Minibinder design against a putative nucleotide pyrophosphohydrolase

A tryptophan on a loop, flanked by arginines, is the landmark of this site. Beside it, helices form a long hydrophobic groove with charged edges. The target is a putative nucleotide pyrophosphohydrolase domain-containing protein from Deltaproteobacteria bacterium RIFOXYD12_FULL_50_9. All structures and binding changes here come from computer prediction, not from measurement.

Target sequence: MDMIDLKQKELADWQEYNFGISSVEDMVLGMSEELGELAHWILKRKQGIREGANGNDCKAEIADAFADVVVFGIQAMTYEGIDAEDAFSNTVMKVLKRDWRNNPQGIGETQHKQPE

Starting binder, 64 residues: MTLEELKIILKEAKEMEKNTEKEYIATRADDGSDDDDAELLLLLLVAIAFFIEIVEEAIKKKEQ

Predicted structure:
Amino acid sequence: MDMIDLKQKELADWQEYNFGISSVEDMVLGMSEELGELAHWILKRKQGIREGANGNDCKAEIADAFADVVVFGIQAMTYEGIDAEDAFSNTVMKVLKRDWRNNPQGIGETQHKQPE
Amino acid sequence: MTLEELKIILKEAKEMEKNTEKEYIATRADDGSDDDDAELLLLLLVAIAFFIEIVEEAIKKKEQ
């Protein structure tokens, strides 16, 4: 047996064990998991639950999950050759421009969307 | 992961974004909600939007 045959499976296992993620697709899966975690703790908090896992506060769990989404996304952008800081900053600006307090389409547009 | 699987993920992410936006609007309008609830939903919206960008770029690369 040579190093090549041994390394394909064991390198994947070793990378997963030590670093967890090795491709854009793995980053997408990691982000999917952390988005679910983020939504999970937000729901728990709305239900009145303030205690998270391992004695942490629910807001701390939310912050940790958000940070993980960002980290996985940055790694994905690195694999794509895209400036991750620019991409994330542009995303934040897009969401902030959707703030419905200052955007009548998000709040006061019912008169233009009559039942058809 | 296949192109078709990425497209399913994108569709679901866009649906999650829509549902979260609806929840954000409702929470912002609710006088009884916790001060932080709308802020946390906005945080979730940022995360979803970033995820959507990542998935869209992955799809573009596979379609090359």

The binder's first helix lies against target Trp100, and its second runs along the groove. Each variant makes swaps in the template, the best binder so far, and is compared with it.

With leucine 40 to glycine and leucine 43 to phenylalanine, the binder is expected to bind about as tightly. Leu40 rests on target Ile42, Arg45 and Ile62, whereas glycine only grazes Ile42. Phe43 keeps the contact with target Phe66. The lost packing may be dispensable or offset by the ring. The template is unchanged.

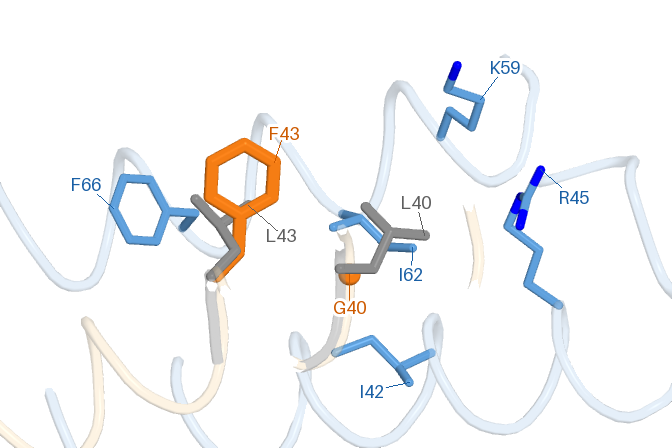
Leucine 40 to glycine and leucine 43 to phenylalanine near target Ile42, Arg45, Ile62 and Phe66, with old side chains gray, new ones orange and target residues blue. Only one of the repeated predictions is pictured each time, with dashes for its possible hydrogen bonds; some don't hold up in repeat predictions, and the text doesn't count them.

Predicted affinity after glutamate 21 to glycine and isoleucine 54 to valine stands above the template's. Gly21 gives up a salt bridge to target Arg98 and most of the contact with Trp100. The smaller Val54 keeps target Met31, Ala76 and Met77 but leaves Gly73. These losses do not explain the gain, and neither swap is tested alone. This variant becomes the template.

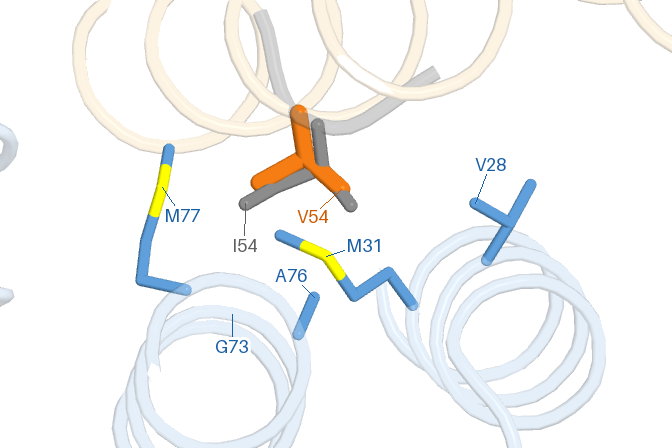
Isoleucine 54 to valine among target Met31, Gly73, Ala76 and Met77.

In the model, leucine 43 to alanine, leucine 45 to asparagine and glutamate 53 to lysine appear neutral together. Ala43 still reaches target Phe66, while Asn45 loosens the contact with target Trp100. Lys53 trades a hydrogen bond to target Thr91 and packing on Met77 for contact with Ala87, which suggests that the bond is expendable. The swaps are not kept.

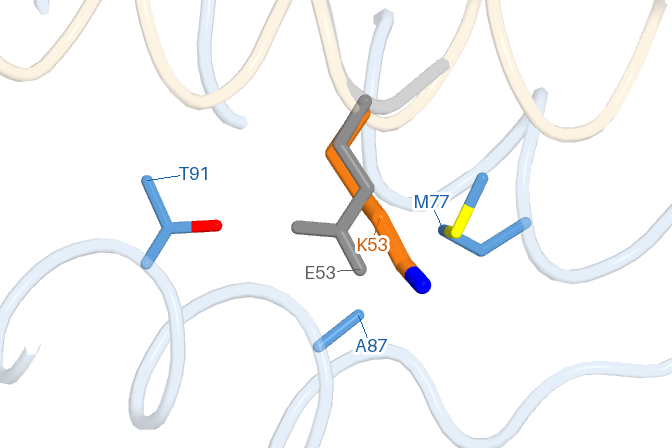
Glutamate 53 to lysine beside target Met77, Ala87 and Thr91.

Lysine 18 to histidine with glutamate 57 to alanine should leave the binder holding about as tightly. Position 18 moves its contact from target Gln105 to Pro104, and Ala57 largely loses target Ile82. Both contacts seem peripheral, and the template stays.

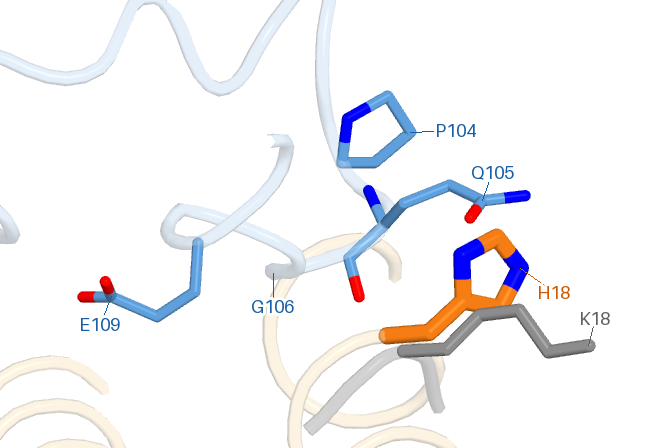
Lysine 18 to histidine near target Pro104 and Gln105.

For lysine 18 to asparagine and lysine 22 to tryptophan, the prediction is little change in affinity. The lysines touch target Gln105 and, faintly, Pro104; neither replacement finds a stable partner. A large ring apparently adds nothing without a surface to cover, and both swaps are dropped.

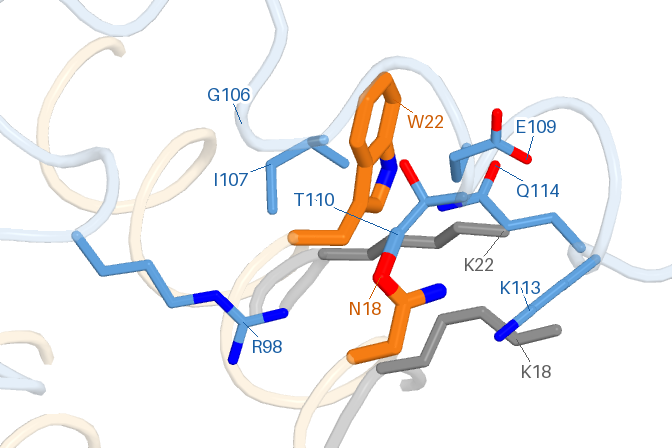
Lysine 18 to asparagine and lysine 22 to tryptophan, with target Arg98, Gly106, Ile107 and Lys113.

The set of leucine 42 to valine, leucine 43 to histidine and phenylalanine 51 to glycine is predicted to underperform the template by far. No reliable pose emerges. In the template, Leu42 brushes target Val95 and Leu96, Leu43 meets Phe66, and Phe51 covers Val28, Met31, Ser32 and Leu35. Removing that ring and putting a helix-weakening glycine there is a plausible cause, though not an isolated one.

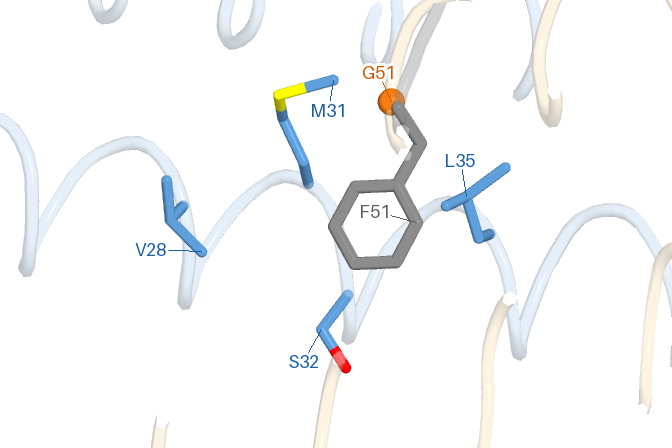
Phenylalanine 51 to glycine against target Val28, Met31, Ser32 and Leu35.

After alanine 29 to aspartate and alanine 49 to glutamate, computed affinity exceeds the template's. Neither alanine makes much contact. Asp29 now forms a salt bridge with target Arg101, while Glu49 lies along target Thr91 and Val95 and pairs with Lys94 and Arg98. Matching this basic edge with acids probably accounts for the gain, and both swaps enter the template.

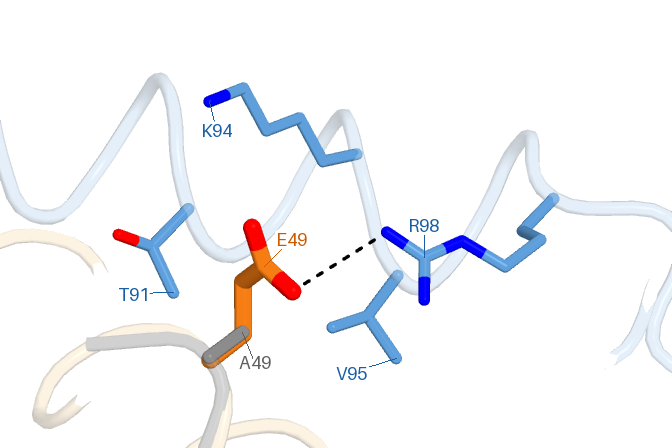
Alanine 49 to glutamate among target Thr91, Lys94, Val95 and Arg98.

Leucine 6 to phenylalanine with lysine 18 to arginine appears neutral in the prediction. Phe6 settles on target Glu25 and Val28, where leucine only skims Val28, but Arg18 loses target Pro104 and Gln105. The effects may be small or may cancel. Neither swap is kept.

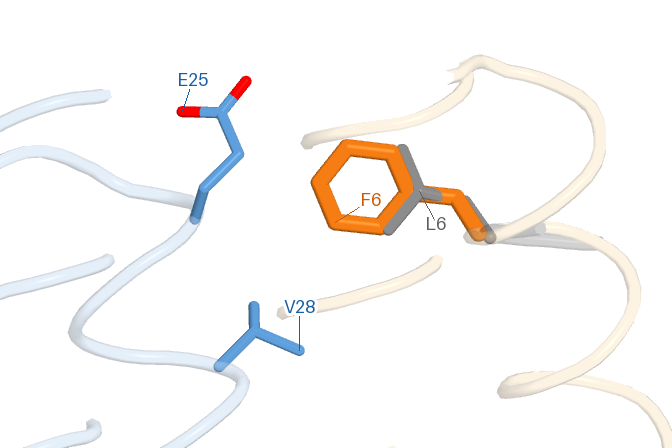
Leucine 6 to phenylalanine beside target Glu25 and Val28.

With leucine 43 to tyrosine and valine 54 to methionine, the binder is expected to bind far less tightly. Tyr43 still meets target Phe66, and Met54 adds target Met77 to valine's Met31 and Ala76, so these contacts do not explain the drop. Crowding by methionine or a poorly placed tyrosine hydroxyl is possible. The template stands.

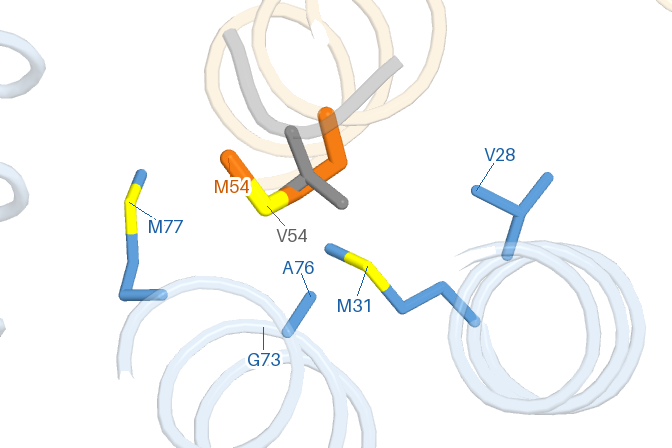
Valine 54 to methionine among target Met31, Ala76 and Met77.

For alanine 47 to tyrosine and glutamate 57 to aspartate, the predicted outcome is a large loss of affinity. The model cannot place the binder with confidence. Ala47 sits against target Phe66 and Val69, probably with no room for a ring. Glu57 touches target Ile82, but its earlier replacement by alanine is tolerated, making tyrosine the likelier cause.

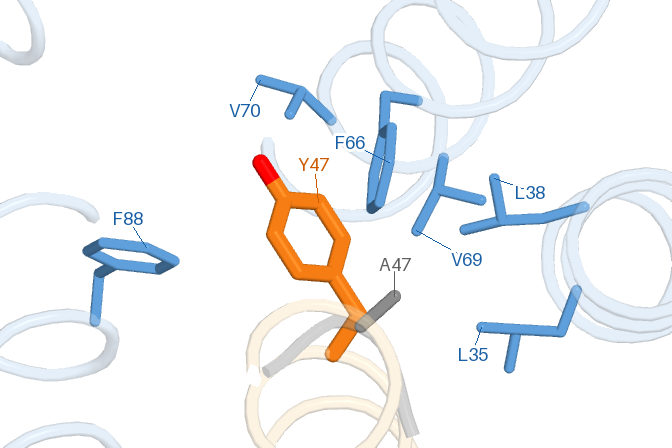
Alanine 47 to tyrosine near target Leu35, Leu38, Phe66 and Val69.

The pair aspartate 29 to glutamate and phenylalanine 50 to alanine roughly matches the template in predicted binding. Glu29 preserves the bridge to target Arg101. Phe50 spans target Met31, Val70, Gly73, Met77, Ala87, Phe88 and Thr91, of which alanine retains only Phe88. New contacts elsewhere, from binder Met16 and Ile48 to target Leu35, may compensate. The template keeps its ring.

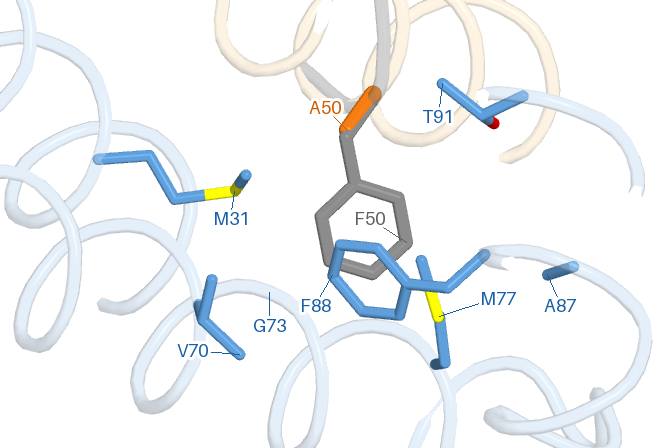
Phenylalanine 50 to alanine among target Met31, Met77, Phe88 and Thr91.

Modelled affinity after aspartate 37 to proline and alanine 47 to aspartate is about level with the template's. Pro37 loses target Arg45 and Lys46, and nearby salt bridges from binder Asp34 and Asp36 go too. Asp47 adds target Leu38 to Phe66 and Val69. The contacts leave unclear why lost ion pairs and an acid in the groove cost so little. Neither swap is adopted.

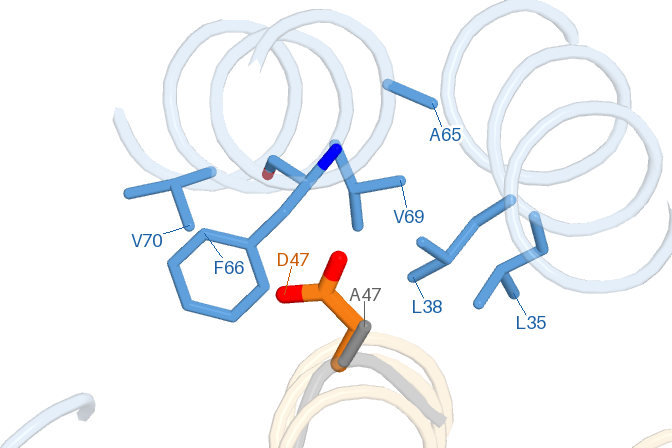
Alanine 47 to aspartate near target Leu38, Phe66 and Val69.

In the model, valine 46 to leucine with phenylalanine 51 to glutamine appears to compromise binding. Leu46 keeps target Phe66 and Val95 but exchanges Phe88 for Thr91 and Val92. Gln51 keeps target Met31 and Leu35 and hydrogen-bonds to Ser32, but loses Val28. A polar chain may be a poor substitute for a ring on this greasy patch, though leucine could also be responsible.

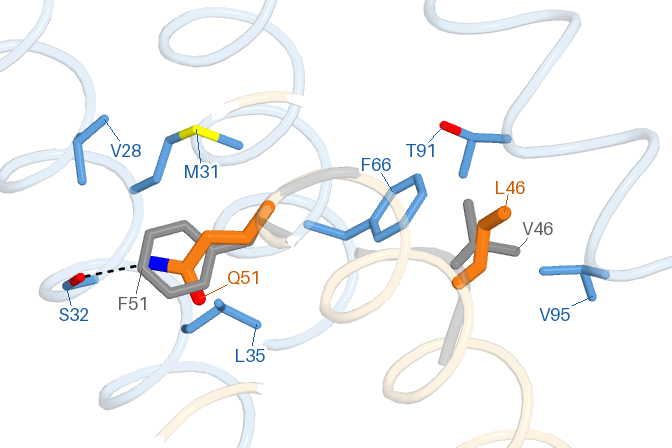
Valine 46 to leucine and phenylalanine 51 to glutamine, with target Val28, Ser32, Leu35, Phe66 and Val95.

Given leucine 44 to methionine and phenylalanine 50 to lysine, the binder is expected to bind much more weakly. It has no dependable pose. Leu44 normally covers target Leu38, Ala39 and Ile42. Since alanine is tolerated at 50, burying a positive charge seems a likelier problem than losing the ring, although Met44 may contribute.

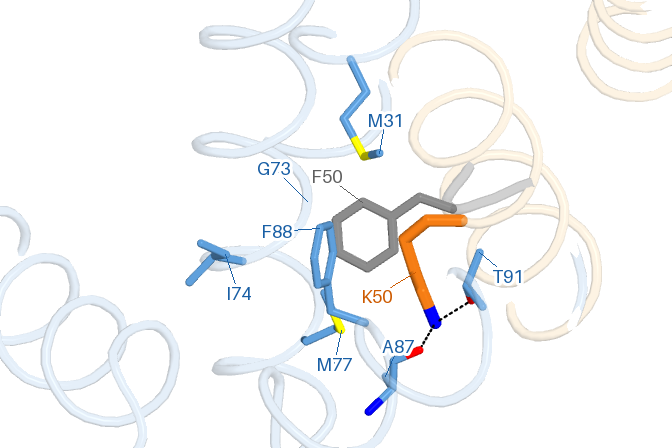
Phenylalanine 50 to lysine among target Met31, Gly73, Met77 and Phe88.

For aspartate 36 to glutamate, alanine 47 to lysine and glutamate 53 to threonine, a steep fall in affinity is predicted. Glu36 keeps the bridge to target Lys59 but not Arg45, and Thr53 loses the hydrogen bond to target Thr91. Lys47 touches target Leu38 and Val69 instead of Phe66 and Val69. With aspartate tolerated there, lysine's length or positive charge is a reasonable suspect.

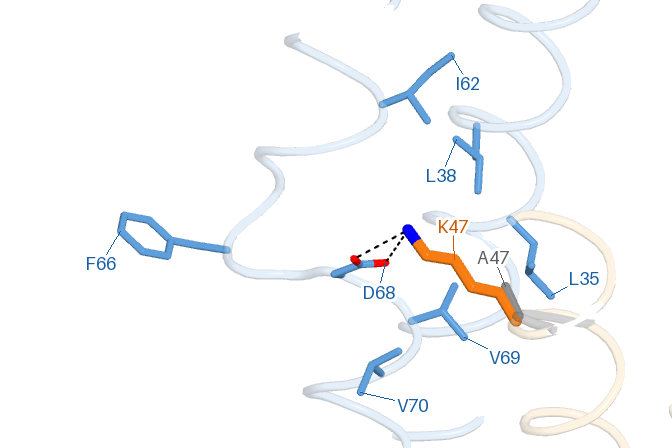
Alanine 47 to lysine near target Leu38, Phe66 and Val69.

Methionine 1 to aspartate with alanine 47 to valine is predicted to underperform the template. Asp1 abandons target Glu25 and Leu29. Val47 gains target Leu35 and Leu38, but binder Val46 loses Phe66 and binder Phe50 loses Val70 and Ala87. The branched side chain may lever its neighbors away, or the lost methionine may matter.

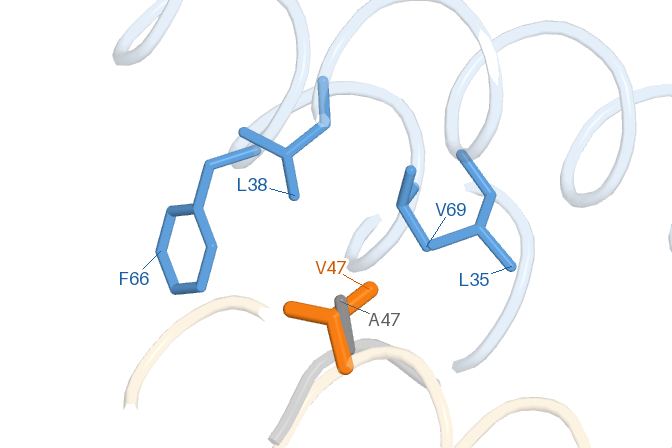
Alanine 47 to valine among target Leu35, Leu38, Phe66 and Val69.

Computed affinity after methionine 1 to tyrosine and valine 46 to tryptophan stands far below the template's. Tyr1 keeps target Glu25 and exchanges Leu29 for Val28. Trp46 lies on target Val92 and Val95, leaving Phe66 and Phe88, and binder Glu49 loses its bridge to Lys94. Together with the leucine variant, this suggests limited room at 46.

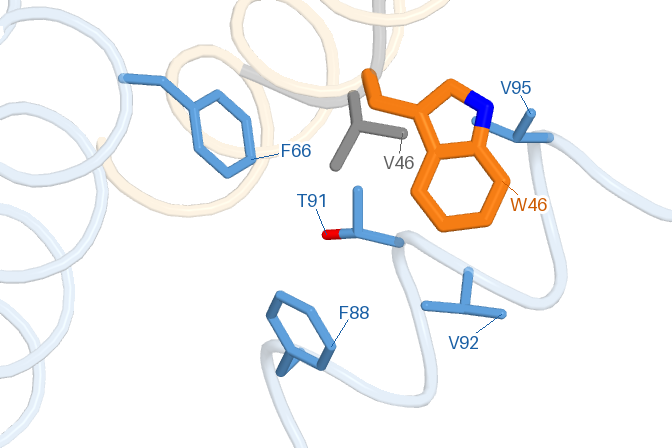
Valine 46 to tryptophan near target Phe66, Phe88, Val92 and Val95.

In the prediction, aspartate 36 to glutamate, phenylalanine 51 to tyrosine and glutamate 53 to leucine together appear to boost binding. Glu36 holds both bridges, to target Arg45 and Lys59, and Tyr51 covers the same patch as phenylalanine. Leu53 replaces the hydrogen bond to target Thr91 with nonpolar contact on Ala87. That may suit the groove better, but no swap can be credited alone. All three are kept.

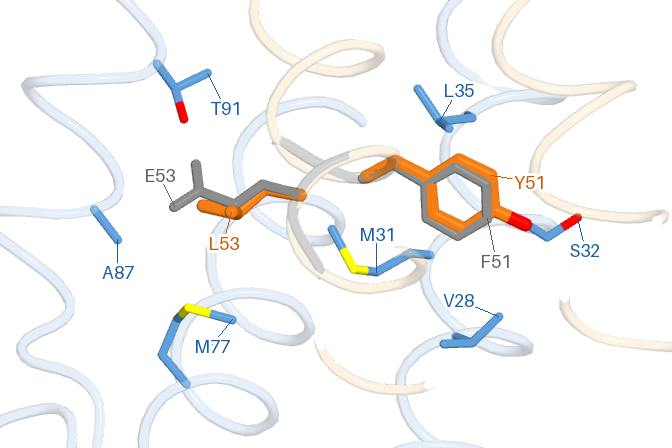
Phenylalanine 51 to tyrosine and glutamate 53 to leucine, with target Val28, Met31, Leu35, Ala87 and Thr91.

This variant is the best overall, with a confidently modelled interface and predicted binding far better than the start. It carries Gly21, Asp29, Glu36, Glu49, Tyr51, Leu53 and Val54.

Final binder: MTLEELKIILKEAKEMEKNTGKEYIATRDDDGSDDEDAELLLLLLVAIEFYILVVEEAIKKKEQ

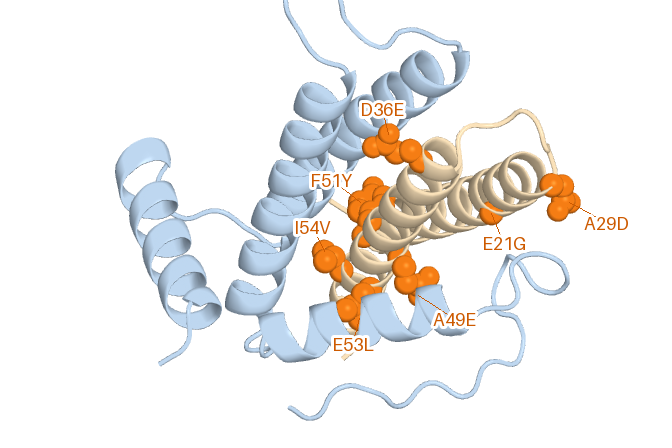
The final complex, with the target pale blue, the binder pale orange and the changed side chains as orange spheres.

The predictions favor a closely fitted hydrophobic second helix bordered by acids. In the groove, they favor an aromatic ring at binder position 51 over target Val28, Met31 and Leu35, and compact side chains at 46, 47 and 54: valine by target Phe66 and Phe88, alanine by Phe66, and valine by Met31 and Ala76. Leu44, Phe50 and Leu53 complete that face, though alanine is tolerated at 50, and binder Tyr24 and Ile25 cover target Trp100.

At the edges, they favor acids at binder positions 29 and 49, facing target Arg101, Lys94 and Arg98. Acids at 34, 36 and 37 complement the basic patch around target Arg45 but seem less essential, and position 18 accepts varied side chains. The swaps to avoid, all judged in combination with others, are bulk at 46, 47 or 54, lysine at 47 or 50, polar rings at 43, and loss of the ring at 51.